Researcher: The surface this minibinder covers is a patch of loops and helices, rich in basic and aromatic side chains, on a DNA-(apurinic or apyrimidinic site) lyase from Oscillospiraceae.

The target sequence is: MKITEEKGKIILEDLHDFNPVHTFMCGQCFRWDEADGGFIGIAHGRAVLVKQTENGNVEIYNTTKKDFNDIWCDYFDFNTDYGAIKNTLSSDDSLKKAIKFGGGIRILNQEPFECLISFIISTQNSIPRIKRIITKMSELFGEKIEFNGKTYYAFPTCETLAQLTESDLAPLKAGYRAEYILDASKKLKNGEVDLNSLFDADIQSARKELLKIKGVGPKVADCVLLFSLKKHGAFPIDVWIGRIMRSLYLGENATMKEILKFSSEKFSDYAGFAQQYLFYYARENKLIG

The starting binder is: RKFTPKQRRKLAFIFFELHGEFDPEELKKLESDFQELDDEEIEELIEDLAEEFGFDPEALDKV

How do they fit together?

Modeller: The structures and the effects on binding all come from a model, with nothing measured. The binder's first helix lies against the target loop from Gln124 to Ser126. Its second meets target Tyr176, Tyr180, Arg129 and Arg177, and its third reaches Lys173, Arg132 and Trp240. Each mutant is compared with the template, meaning the best design so far.

Researcher: What does Asp33Pro do in the binder's second helix?

Modeller: It is predicted to impair binding. Asp33 forms salt bridges with target Arg129 and Arg177 and rests against Gly175, whereas proline holds no lasting contact. The binder shifts and its Glu36 takes over those partners, but other contacts go, including binder Lys29's hydrogen bond to target Tyr180. Losing the charge probably matters, and proline may also distort the helix.

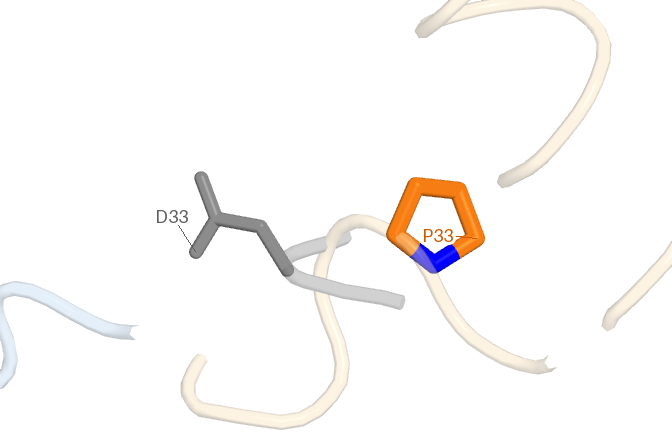
Asp33Pro, with the old binder laid onto the new pose, the old side chain gray and the new one orange; target residues, blue in these close-ups, are too distant to appear here. Here and below, any dashes link polar atoms that lie close in one sampled model; the text goes by what most predictions agree on, which may be fewer bonds.

Researcher: And Glu17Gln, in the first helix?

Modeller: Predicted binding is essentially unchanged. Glu17 has no persistent partner, and glutamine only grazes target Val239 and Arg243, so the charge seems to contribute little.

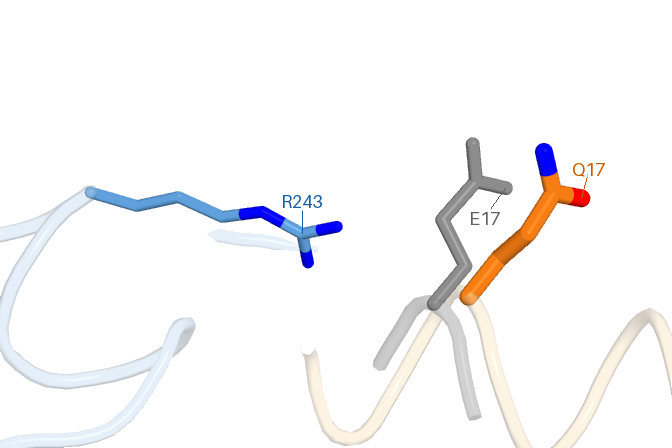
Glu17Gln, shown with target Arg243.

Researcher: What about Glu41Asn, in the third helix?

Modeller: Predicted binding is far weaker. Glu41 makes a salt bridge with target Lys173, and with asparagine the model cannot place the binder reliably. A shorter, neutral side chain presumably cannot replace that pairing.

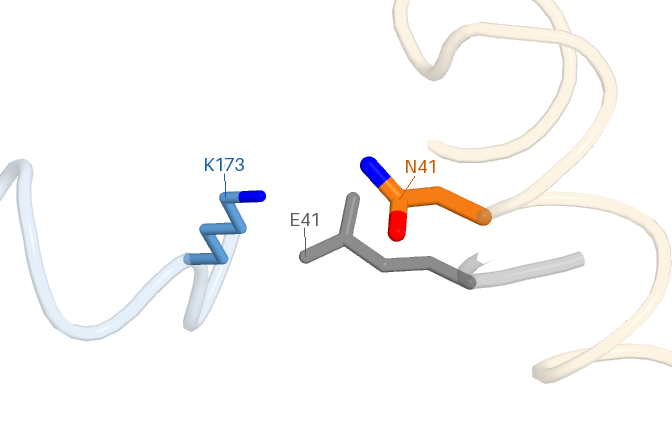
Glu41Asn, shown with target Lys173.

Researcher: How does Leu45Ser fare, further along that helix?

Modeller: It leaves predicted binding about the same. Leucine and serine alike only brush target Ser126 and Arg129. The binder does move: its Glu17 pairs with target Arg243 and its Leu18 meets Gln124, while its Phe15 leaves Gln124 and Asn125 and its Asp38 leaves Lys173. Those gains and losses may cancel.

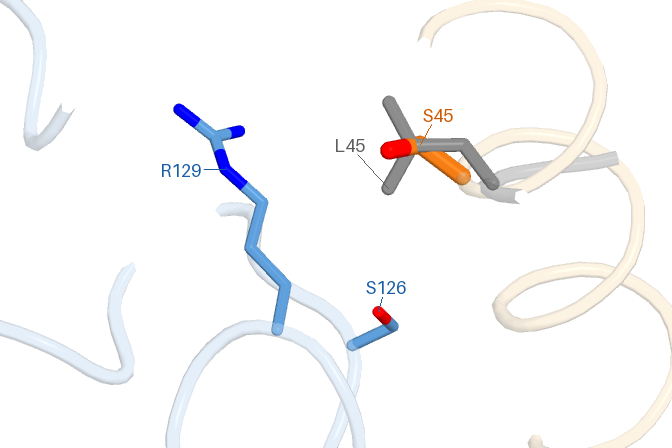
Leu45Ser, shown with target Ser126 and Arg129.

Researcher: What happens with Asp33Thr?

Modeller: This change is expected to hurt badly. Aspartate's salt bridges to target Arg129 and Arg177 are unavailable to threonine, and no dependable binding arrangement emerges. Proline and threonine both remove the negative charge, which suggests that these arginines need an acidic partner.

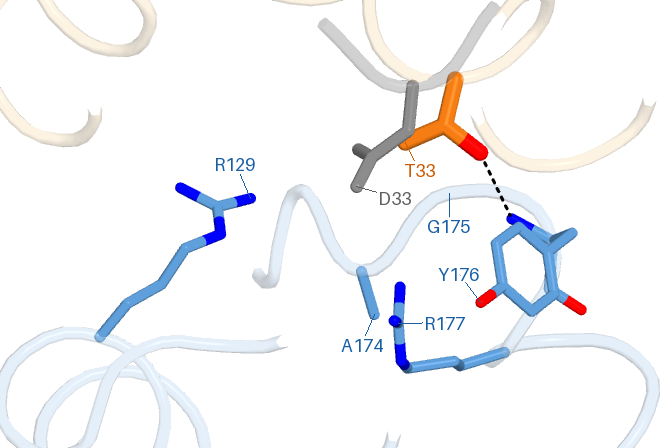
Asp33Thr, shown with target Arg129, Ala174, Gly175, Tyr176 and Arg177.

Researcher: And Leu30Asp, a turn earlier in the second helix?

Modeller: Predicted binding is sharply reduced. Leu30 sits against target Gln124, while the aspartate mutant has no trustworthy placement. The likely cost is replacing a hydrophobic surface with a short, charged group that prefers water. A basic target evidently does not welcome an acid everywhere.

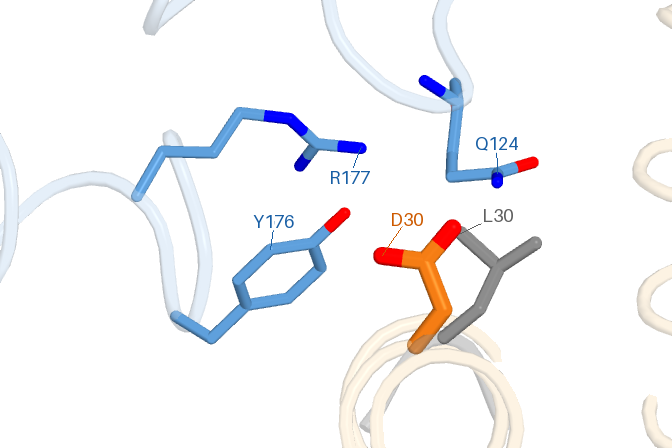
Leu30Asp, with the mutant laid onto the earlier pose, shown with target Gln124, Tyr176 and Arg177.

Researcher: What comes of Glu44Arg, in the third helix?

Modeller: It is predicted to impair binding severely. Glu44 forms a salt bridge with target Arg132, and after the change the binder's position is uncertain. Turning an attraction into a repulsion between arginines is the probable cause.

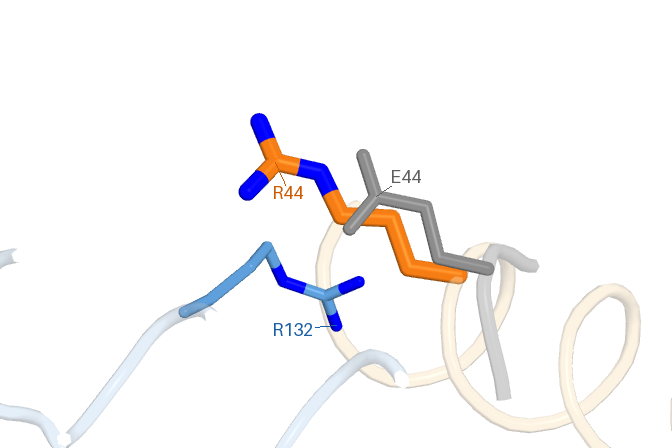
Glu44Arg, shown with target Arg132.

Researcher: How about Phe34Tyr, in the second helix?

Modeller: Predicted binding hardly moves. Either ring just skims target Arg129, and the added hydroxyl finds no hydrogen bond to the target. Binder Glu44 lies more closely against target Arg132, with no evident benefit.

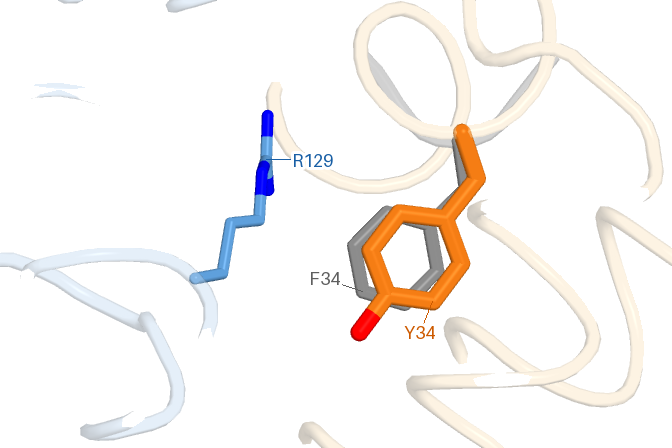
Phe34Tyr, shown with target Arg129.

Researcher: What does Glu17Gly do?

Modeller: It is expected neither to help nor to hurt. Glutamate has no stable contact, and glycine comes only marginally near target Val239 and Arg243. Since glutamine is tolerated too, this side chain appears dispensable.

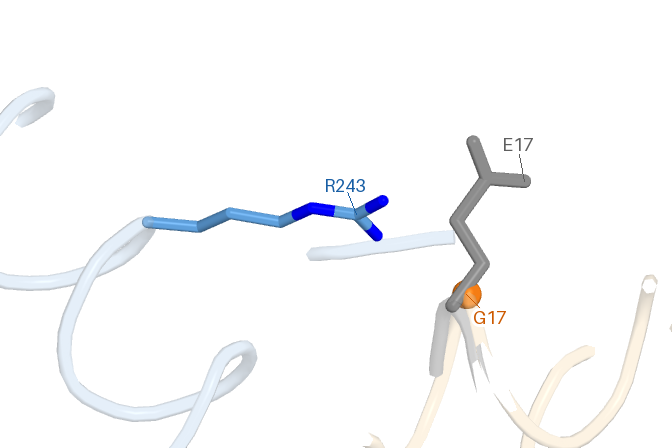
Glu17Gly, shown with target Arg243.

Researcher: And Lys29Glu, in the second helix?

Modeller: Predicted binding is weaker. Like lysine, glutamate lies against target Tyr176 and hydrogen-bonds to Tyr180, so the contacts do not explain the decline.

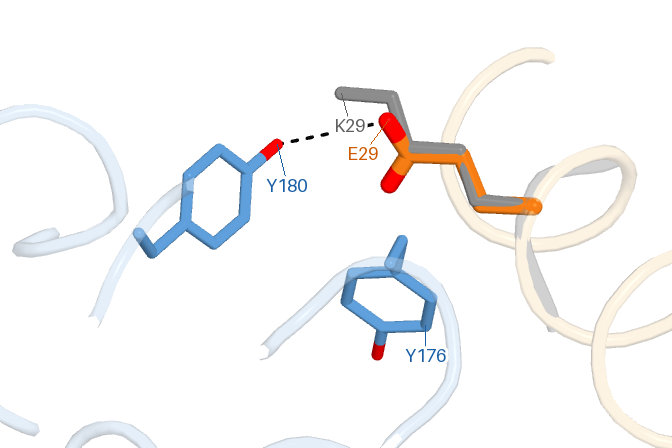
Lys29Glu, shown with target Tyr176 and Tyr180.

Researcher: What about Phe53Arg, in the third helix?

Modeller: Predicted binding is improved, and this mutant becomes the template. Phe53 rests against target Trp240. Arginine keeps that contact and adds a salt bridge to target Asp238, which probably explains the gain: its long chain and flat tip can lie against a ring while also offering a charge.

Elsewhere, binder Leu18 gains a backbone hydrogen bond with target Val239, Leu30 meets target Tyr176, and Glu44 meets target Pro128. Binder Asp38 loses its salt bridge to Lys173, and Asp48 its hydrogen bond to Ser126.

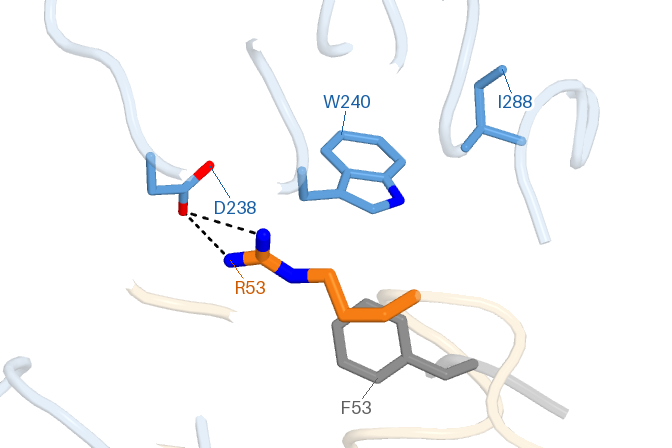
Phe53Arg, shown with target Asp238, Trp240 and Ile288.

Researcher: With Arg53 in place, what does Leu45Gln do?

Modeller: It is predicted to improve binding, so the template now carries Phe53Arg+Leu45Gln. Leucine in this background simply leans on target Ser126, whereas glutamine hydrogen-bonds to both its side chain and its backbone. Serine at position 45 made no difference in the starting design, so polarity alone may not suffice. Glutamine's longer reach plausibly lets it make these bonds.

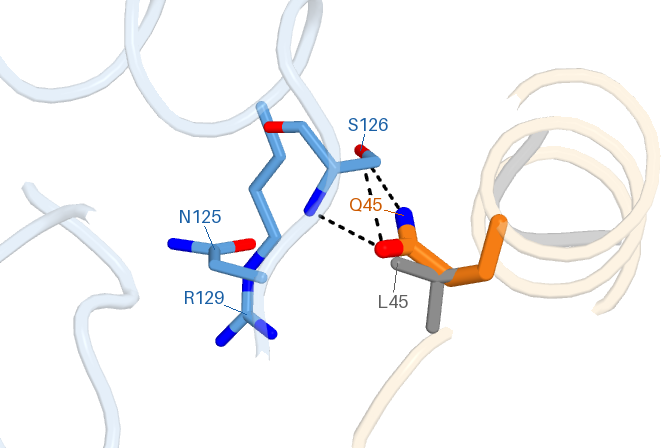
Leu45Gln, shown with target Asn125, Ser126 and Arg129.

Researcher: How does His19Tyr fare, in the first helix?

Modeller: This one is expected to hurt. His19 touches target Gln124, and tyrosine spreads across Gln124, Asn125 and Ser126 as the binder shifts. Binder Gly20 gains a backbone hydrogen bond with target Val239, and Phe22 meets Asp238 and Val239. However, binder Phe15 loses Gln124 and Asn125, and Glu26 loses its hydrogen bond to target Tyr180. The larger ring may displace contacts worth more than those it adds.

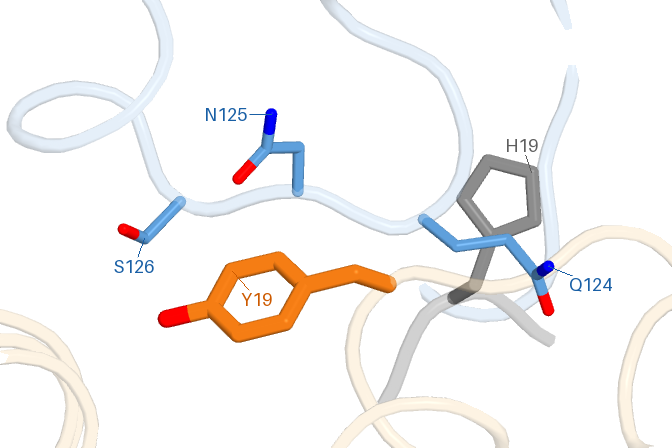
His19Tyr, with the old binder laid onto the new pose, shown with target Gln124, Asn125 and Ser126.

Researcher: And Glu21Val, in the loop after that helix?

Modeller: Predicted binding is reduced. Glu21 has no lasting target contact, and valine only grazes target Val239 and Trp240, yet the binder moves. It gains contacts with target Tyr176, Gly175 and Asn125 through Asp33, Glu36 and Gln45, respectively. Again Phe15 comes off target Gln124 and Asn125, and Glu26 off Tyr180. The local contacts do not account for the shift, though branched valine might alter the loop's shape.

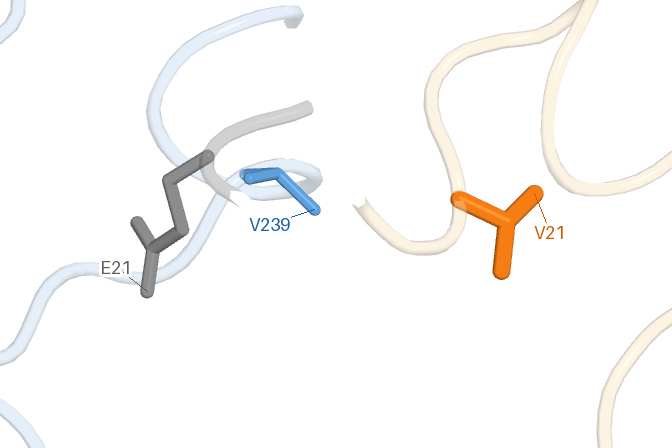
Glu21Val, with the old binder laid onto the new pose, shown with target Val239.

Researcher: Which design comes out best overall?

Modeller: Phe53Arg+Leu45Gln. Its predicted binding is far stronger than that of the starting design, and its interface is modelled with confidence.

Its sequence is: RKFTPKQRRKLAFIFFELHGEFDPEELKKLESDFQELDDEEIEEQIEDLAEERGFDPEALDKV

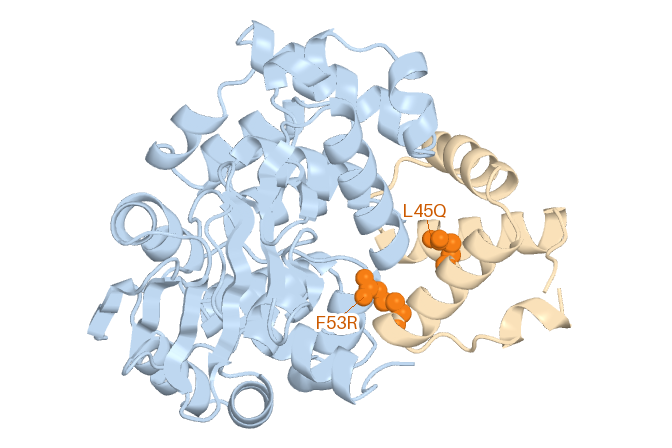
The whole final complex, with the target pale blue, the binder pale orange and the side chains that differ from the start as orange spheres.

Researcher: So what does this target want from a binder?

Modeller: The predictions favor acidic side chains facing its basic ones: binder Asp33 against target Arg129 and Arg177, Glu41 against Lys173, and Glu44 against Arg132. They favor hydrophobic Leu30 against target Gln124 and Tyr176, and lysine over glutamate at position 29, beside the target's tyrosines. Glutamine at 45 suits target Ser126, and arginine at 53 serves both Trp240 and Asp238, despite lying near the like-charged Lys219.

Binder Phe15 on the Gln124 loop, Glu26 at Tyr180 and Glu52 at Arg283 also contribute contacts, though no mutant tests them directly. Positions 17 and 34 tolerate the changes tried. The predictions argue against removing or reversing the charges at 33, 41 and 44, and against aspartate at 30. They also disfavor tyrosine at 19 and valine at 21, where new contacts come at the price of shifting the binder off existing ones.